# A nanobody against a Flavobacteriales carboxypeptidase regulatory-like domain

A phenylalanine lay exposed on a strand of the target, with a tyrosine beside it and acidic loops nearby. This site belonged to a carboxypeptidase regulatory-like domain-containing protein from Flavobacteriales, and the sequence used may represent a single domain of it.

Target sequence: MSQNSCEPQYISNSRVYAEGNISSVERADIAVKLFADDILISETVTNRDGNFALGGPGTSGEKTLYFNRKIISFNTSNKDCSLSYDSLSIILPAKNTSYKFPQIVLEQ

Starting nanobody (VHH) sequence: QVQLVESGGGLVRTGGSLRLSCAASGSLSILNSVKWYRQAPGLQREWIATIYSSGRTSYASSVEGRFTGSRENEETVYLYLNNLEPEDTAVYYCEVFSPEELESYWGQGTQVTVSS

A model of the two together, with the target as the first chain:
Amino acid sequence: MSQNSCEPQYISNSRVYAEGNISSVERADIAVKLFADDILISETVTNRDGNFALGGPGTSGEKTLYFNRKIISFNTSNKDCSLSYDSLSIILPAKNTSYKFPQIVLEQ
Amino acid sequence: QVQLVESGGGLVRTGGSLRLSCAASGSLSILNSVKWYRQAPGLQREWIATIYSSGRTSYASSVEGRFTGSRENEETVYLYLNNLEPEDTAVYYCEVFSPEELESYWGQGTQVTVSS
């Protein structure tokens, strides 16, 4: 397999990944957006089971995972994740590059 | 529609203080971050502060230590302007970014005038 090793090194920049499950009654086709400040890094929708995964370049800025619905609760082993003031986003502390949310409950 | 209203500007003497507010109207809540800018006559708009969705803040060097931003609630943030100087005279604007619409919204501005 030919490597694109001569191109600018995007690999030298860190990447950020988030994955999880929306456990609410309405769980499929929920939009999930990953931002650094106000820059959209990645966007996806949940599958039939409420699962999502997304990621992109680890640029500077505050990383947030936006759901356009109020988040009632979430579980994670990632330390220091918190809710935004409007409860529409999970704030992702910069010390990690991978975030897992086995259970996210959204307001319906 | 997202609507933003800045307020709290006015005439104040050198060394004085003002509290500016940026309030969202309608059904808008402040979603990601609120940024403050100012524009003096004949100059380009200058970024001065960001109040992040976490409540953390950052400032341009020209105002750090004198200006303090804080989030009151989901719909209102404040910018406290202390130790004002004549060069702080400008129209002050807030900007809110909507993650859902991928658009920025601006208010009409509030005038701050600092006299010697």

Every complex described here was modelled, and every binding outcome was predicted from those models rather than measured. Residues were numbered sequentially along each chain, not by an antibody scheme. At each step, a script made one substitution in the running best, and the variant was compared with that design.

## CDR2 and the edge of CDR3

Step 1 put histidine in place of Tyr52, a CDR2 residue that rested against the target's Glu62. The modelled interaction got stronger, and the variant became the running best. His52 only grazed the target's Asp37 and Glu62, so the contacts did not explain the gain, though a smaller polar ring may have suited the space between these acids.

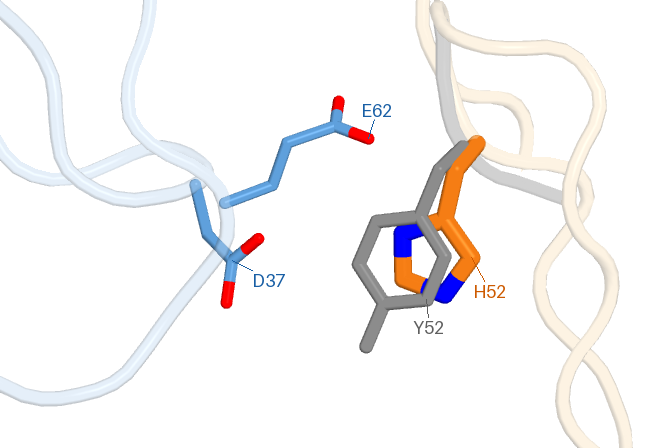
Histidine (orange) in place of the binder's Tyr52 (gray), with the target's Asp37 and Glu62 in blue. Dashes in these pictures mark polar contacts in a single prediction; only those that persist from model to model count as bonds in the text.

Step 2 tried aspartate in place of Glu101, which sat in CDR3 without any lasting contact with the target. The ranking was essentially unchanged, and glutamate stayed. Asp101 found no steady partner either, so shortening the side chain while keeping its charge probably mattered little to the interface.

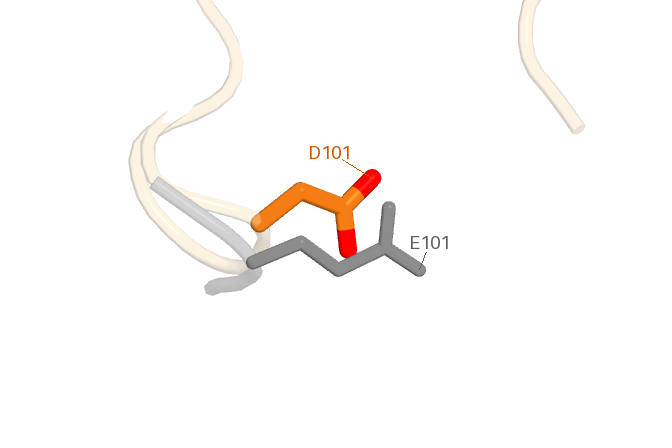
Aspartate in place of the binder's Glu101, with no target residue near enough to be drawn.

Step 3 introduced aspartate in place of Ser54 in CDR2. The serine hydrogen-bonded to the target's Glu62 and lay against its Ile91. This variant ranked far lower and was dropped. Asp54 brought a negative charge close to Glu62, and the binder's neighbouring Ser53 lost its own hydrogen bond to that glutamate. Repulsion likely contributed, as may the extra bulk.

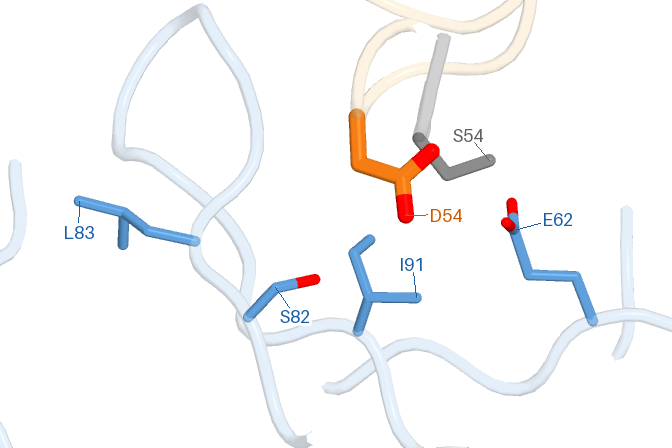
Aspartate in place of the binder's Ser54, near the target's Glu62, Ser82, Leu83 and Ile91.

## CDR1 between the aromatic patch and the aspartates

Step 4 put phenylalanine in place of Asn32, a CDR1 residue hydrogen-bonded to the target's Asp86. The calculation favored the substitution, and it was carried forward with His52. Phe32 gave up that bond and settled against the target's Phe35 and Tyr66. Elsewhere, the binder's Ser33 gained a hydrogen bond to target Asp38, and framework Glu74 formed a salt bridge with target Lys70. Covering exposed aromatic surface with another ring plausibly outweighed the lost polar contact.

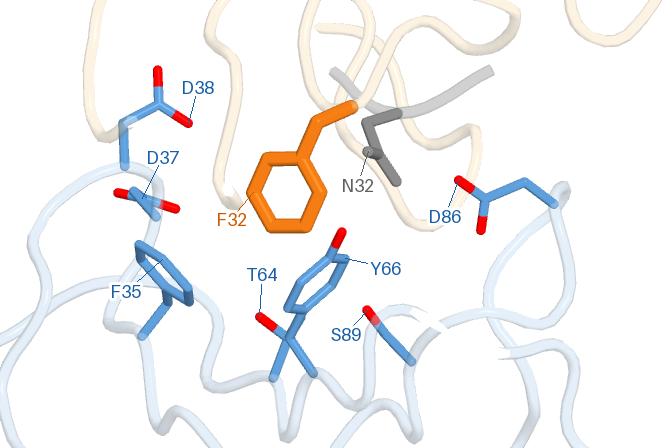
Phenylalanine in place of the binder's Asn32, among target residues including Phe35, Tyr66 and Asp86.

Step 5 tested valine in place of Ser33, the CDR1 residue now bonded to the target's Asp38. The modelled interaction became much stronger, and Val33 joined the running best. The valine lay against target Asp37, and the contacts of CDR2 changed with it: His52 hydrogen-bonded to Asp37 and pressed against target Glu62, while Ser53 gained a backbone hydrogen bond with Glu62. The binder's Ser53 and Arg71 let go of target Tyr85, and the salt bridge to target Lys70 disappeared. Valine's branched side chain restricts the backbone, and it may have helped seat both loops against the acidic residues.

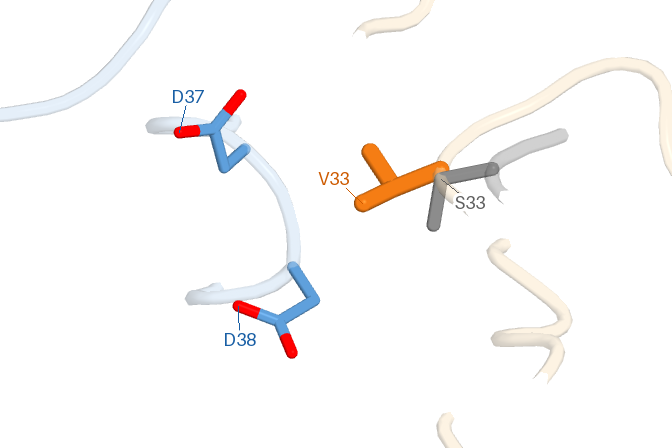
Valine in place of the binder's Ser33, beside the target's Asp37 and Asp38.

In step 6, serine stood in place of Phe32, whose ring touched the target's Phe35 in the running best. The design ranked lower and was set aside. Ser32 made no persistent contact, although framework Arg71 returned to target Tyr85. Serine was probably too short to cover the aromatic patch.

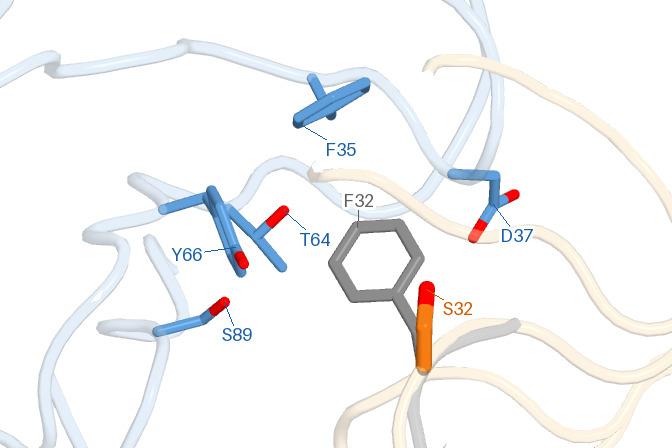
Serine in place of the binder's Phe32, facing target residues including Phe35, Thr64 and Tyr66.

Step 7 put asparagine in place of Phe32, exchanging the ring against target Phe35 for the starting residue. The calculation disfavored this reversal, and phenylalanine remained. Asn32 held no stable contact, not even its earlier bond to target Asp86. The ring's packing therefore seemed to matter with Val33 present as well.

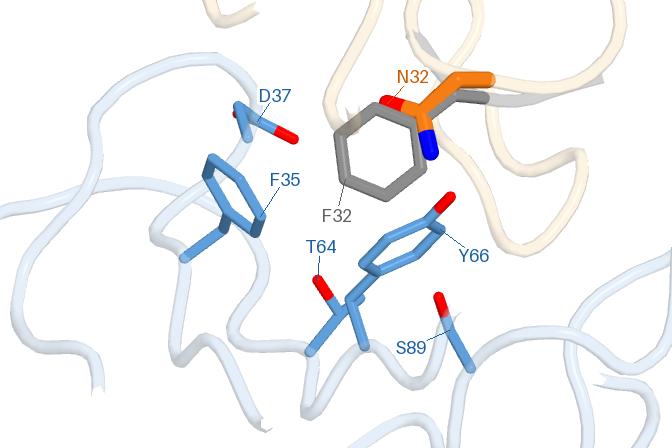
Asparagine in place of the binder's Phe32, with the target's Phe35, Asp37, Thr64, Tyr66 and Ser89.

## Backbone and packing contacts in CDR2 and CDR1

Step 8 introduced proline in place of Ser53, the CDR2 residue that shared a backbone hydrogen bond with the target's Glu62. The modelled interaction got weaker, so serine was kept. Pro53 leaned on target Thr64 and the binder's Val33 reached target Asp38, but the bond to Glu62 was gone. Proline lacks an amide hydrogen and constrains the backbone, and either property could have accounted for the loss.

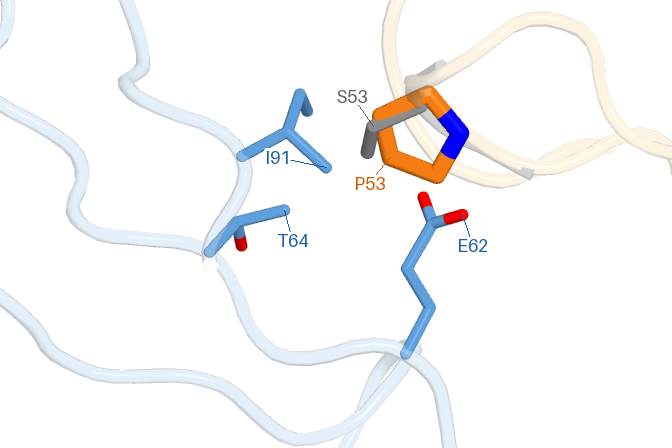
Proline in place of the binder's Ser53, near the target's Glu62, Thr64 and Ile91.

Step 9 tried methionine in place of Leu31, which lay in CDR1 against the target's Tyr85 and Asp86. The two designs ranked about level, and leucine stayed. Met31 touched the same residues, while the binder's Phe32 added a contact with target Tyr66. Either hydrophobic side chain apparently served to cover this loop.

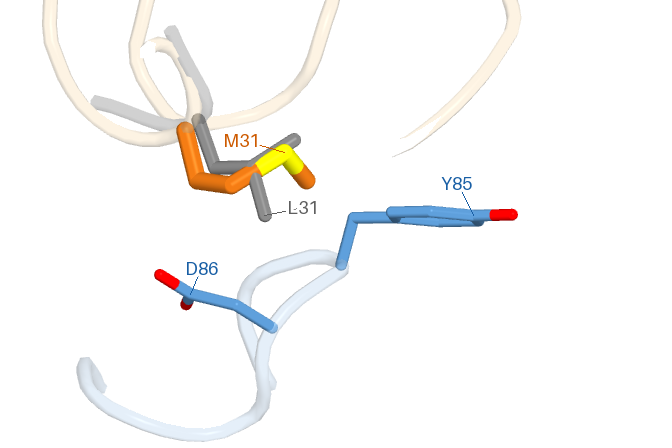
Methionine in place of the binder's Leu31, beside the target's Tyr85 and Asp86.

Step 10 put leucine in place of Phe32, the CDR1 partner of the target's Phe35. The variant was heavily disfavored by the calculation and was discarded. Leu32 still met Phe35, but the binder's Leu31 lost target Tyr85 and Asp86, and its His52 no longer rested on target Glu62. New contacts from binder Ser53, Arg71 and Glu74 did not compensate. Hydrophobicity alone seemed insufficient: a branched side chain may have disturbed neighbouring contacts in a way that the flat ring, serine and asparagine did not.

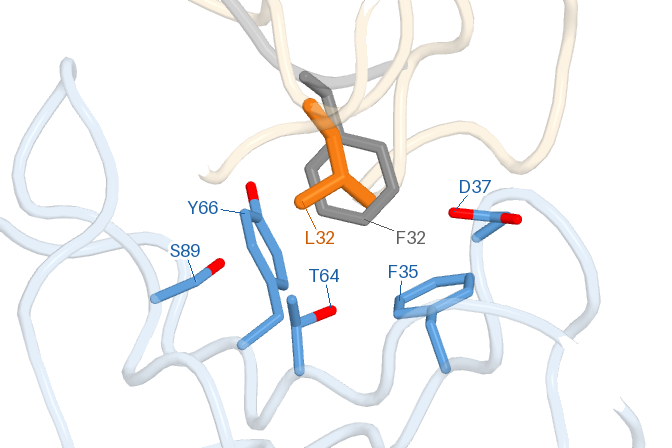
Leucine in place of the binder's Phe32, among target residues including Phe35, Asp37 and Tyr66.

## Rings facing the target's Phe35 and Asp37

Step 11 tested histidine in place of Phe97, a CDR3 residue that spanned the target's Phe35 and Asp38. It ranked lower and was not kept. His97 retained the contact with Asp38 but lost Phe35, while binder Val33 picked up Asp38 and framework Arg71 touched target Tyr85. The smaller, more polar ring was probably a poorer cover for the target's phenylalanine.

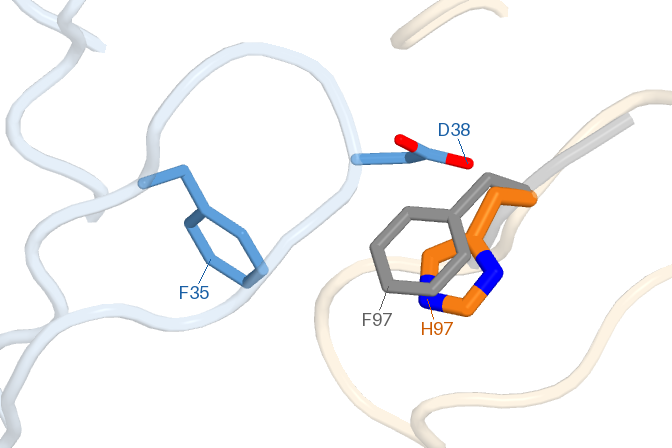
Histidine in place of the binder's Phe97, with the target's Phe35 and Asp38.

Step 12 put the original tyrosine in place of His52, which by then hydrogen-bonded to the target's Asp37 and touched its Glu62. The modelled interaction weakened, and histidine was retained. Tyr52 lay against Asp37 without the hydrogen bond, and the binder's Ser53 traded its backbone bond with Glu62 for a side-chain one. Together with step 1, this suggested that histidine's compact ring fitted better between the two acids.

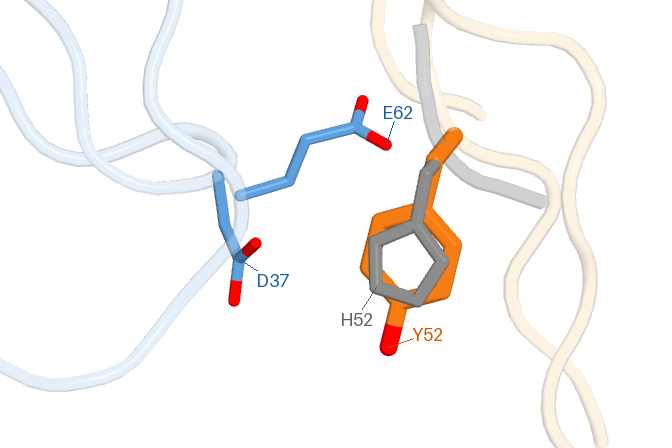
Tyrosine in place of the binder's His52, near the target's Asp37 and Glu62.

Step 13 introduced tyrosine in place of Phe97, the CDR3 ring over the target's Phe35 and Asp38. The calculation showed no clear preference, leaving the running best as it was. Tyr97 preserved these contacts, and the binder's Leu102 gained one with target Lys33. A six-membered aromatic ring appeared to be the useful feature, with or without a hydroxyl.

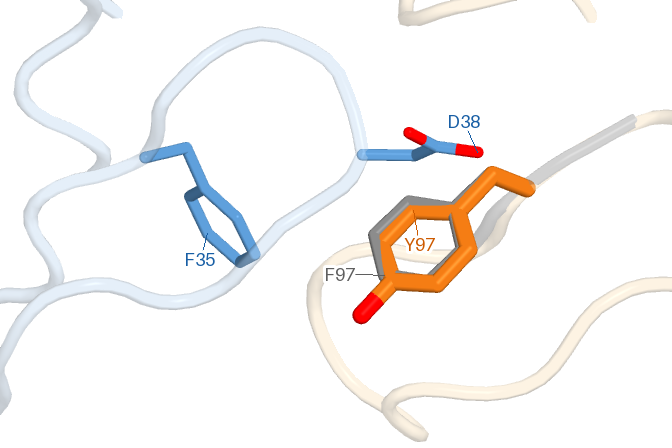
Tyrosine in place of the binder's Phe97, beside the target's Phe35 and Asp38.

## Partners of the target's Glu62 and Asp38

Step 14 tried asparagine in place of Arg56, which formed a salt bridge from CDR2 to the target's Glu62. The variant ranked about the same, and arginine stayed. Asn56 only brushed the glutamate. The bridge may have been worth little because water competes well for surface charges, and Glu62 had other partners in CDR2.

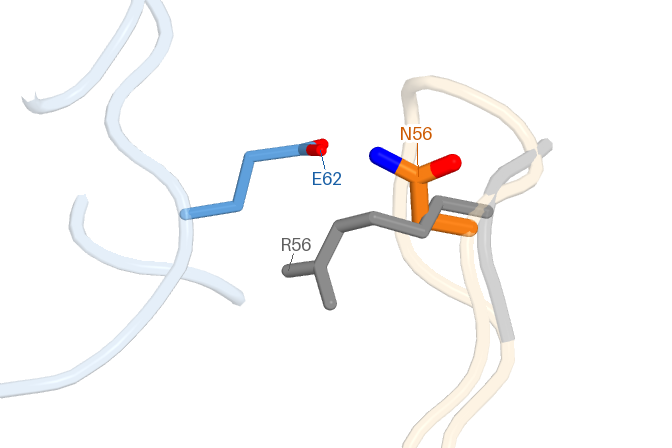
Asparagine in place of the binder's Arg56, with the target's Glu62.

Step 15 put asparagine in place of Ser54, which held the target's Glu62 through backbone and side-chain hydrogen bonds and touched its Ile91. The modelled interaction got much weaker, and the substitution was dropped. Asn54 still hydrogen-bonded to Glu62 and lay against it and Ile91, but the backbone bond was missing. Since asparagine is neutral, the result pointed to size as a likely problem shared with aspartate.

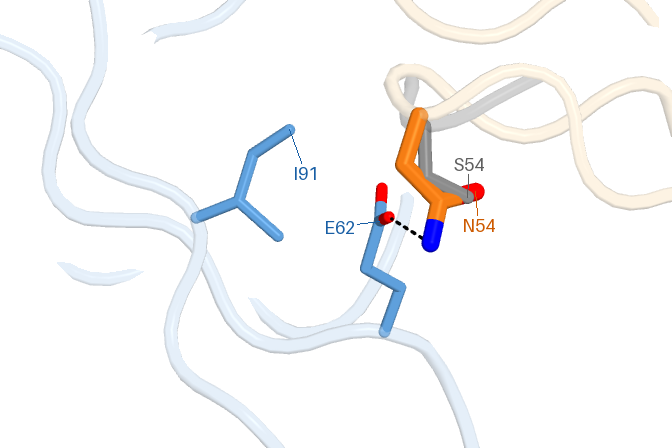
Asparagine in place of the binder's Ser54, with the old binder laid onto the new pose beside the target's Glu62 and Ile91.

Step 16 tested tyrosine in place of the binder's Lys35, a CDR1 residue salt-bridged to the target's Asp38. This design ranked far lower and was not carried forward. The modelling could not place it reliably on the target, so no new contacts could be assigned. Loss of the charge pair, the bulk of the ring, or both may have been responsible.

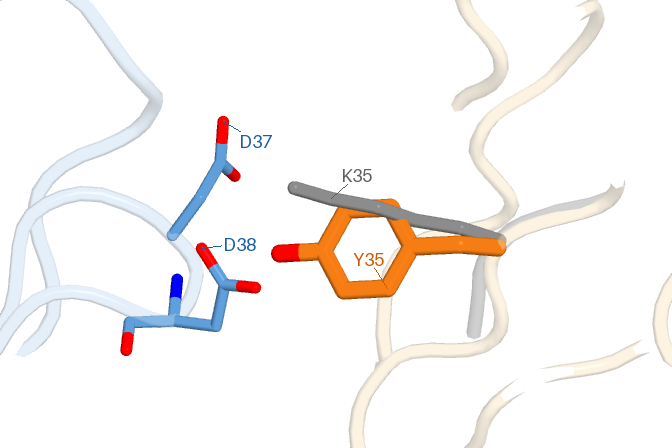
Tyrosine in place of the binder's Lys35, with the variant laid onto the earlier design's pose near the target's Asp37 and Asp38.

In step 17, leucine stood in place of Ser54, the small CDR2 residue bonded to target Glu62 and touching target Ile91. The calculation strongly disfavored it, and serine remained. Leu54 reached the target's Ser84, Tyr85 and Ile91 and made a backbone hydrogen bond with Tyr85. It lost Glu62, however, although binder Ser53 gained a bond there. With acidic, neutral polar and hydrophobic replacements all ranking far lower, this position seemed to need serine's small size and close bonding to Glu62.

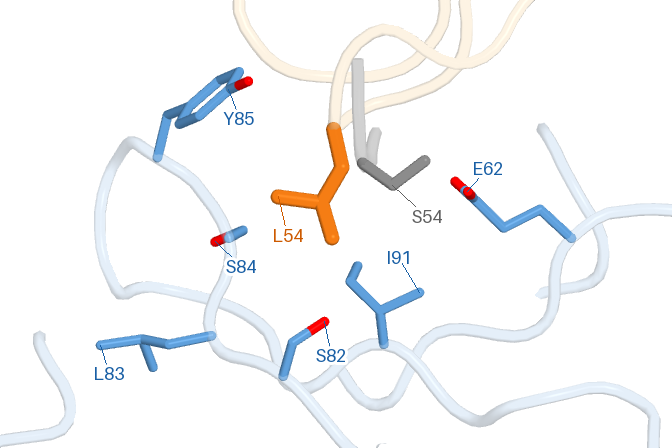
Leucine in place of the binder's Ser54, among target residues including Glu62, Ser84, Tyr85 and Ile91.

## CDR3 over the target's strands

Step 18 put phenylalanine in place of Pro99. This CDR3 proline sat against the target's Phe35 and Tyr66 and made a backbone hydrogen bond with its Lys33. The modelled interaction became far weaker, and proline was kept. Phe99 maintained those contacts and added target Thr64, but the nanobody shifted on the site. Its Phe32 left target Phe35, and its His52 and Arg56 lost their hold on target Glu62. The large ring probably displaced the other loops from a surface that the compact proline could share with them.

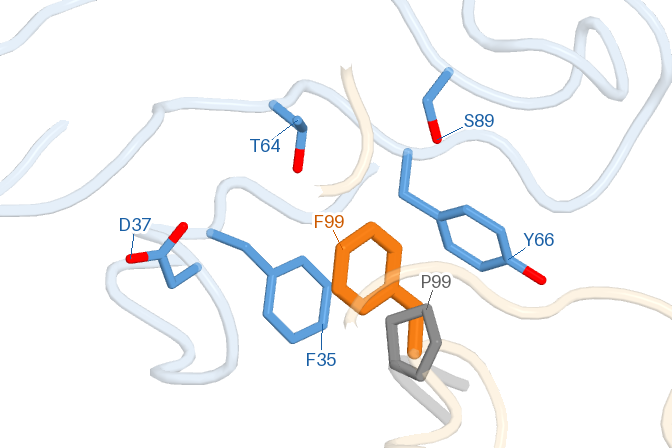
Phenylalanine in place of the binder's Pro99, with the old binder laid onto the new pose near target residues including Phe35, Thr64 and Tyr66.

## The whole interface

The best design overall carried phenylalanine in place of Asn32, valine in place of Ser33 and histidine in place of Tyr52. It ranked far higher than the starting nanobody, and its interface was predicted with confidence.

Final sequence: QVQLVESGGGLVRTGGSLRLSCAASGSLSILFVVKWYRQAPGLQREWIATIHSSGRTSYASSVEGRFTGSRENEETVYLYLNNLEPEDTAVYYCEVFSPEELESYWGQGTQVTVSS

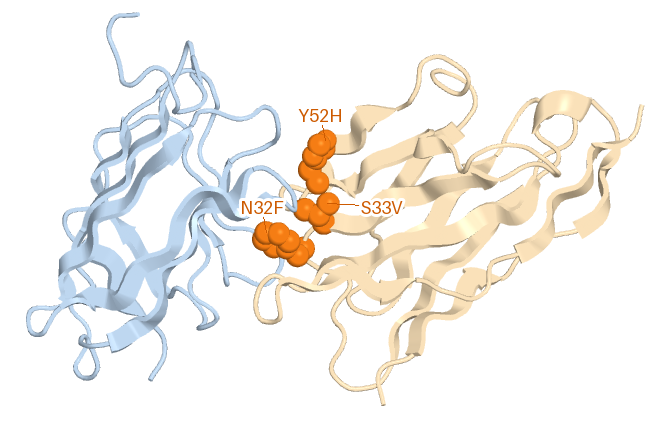
The final complex, with the target in pale blue, the binder in pale orange and the side chains that differ from the start as orange spheres.

The predictions favored a binder that covered the target's Phe35 and Tyr66 patch with well-fitted rings: phenylalanine at binder position 32, phenylalanine or tyrosine at 97, and a compact proline at 99. Leucine or methionine at 31 served against the target's Tyr85 loop. The binder's Glu100 met target Lys33 and Asn68, and its Leu102 met target Phe35 and Leu40, but neither position was varied.

Against the target's Asp37, Asp38 and Glu62, the calculation preferred valine at binder position 33, lysine at 35, histidine at 52, and serines at 53 and 54 with their backbone hydrogen bonds intact. Positions 56 and 101 tolerated the substitutions tried. The predictions argued against non-aromatic residues at 32, tyrosine at 35 or 52, proline at 53, histidine at 97, and added bulk at 54 or 99, where extra packing came at the expense of contacts with the target's Glu62.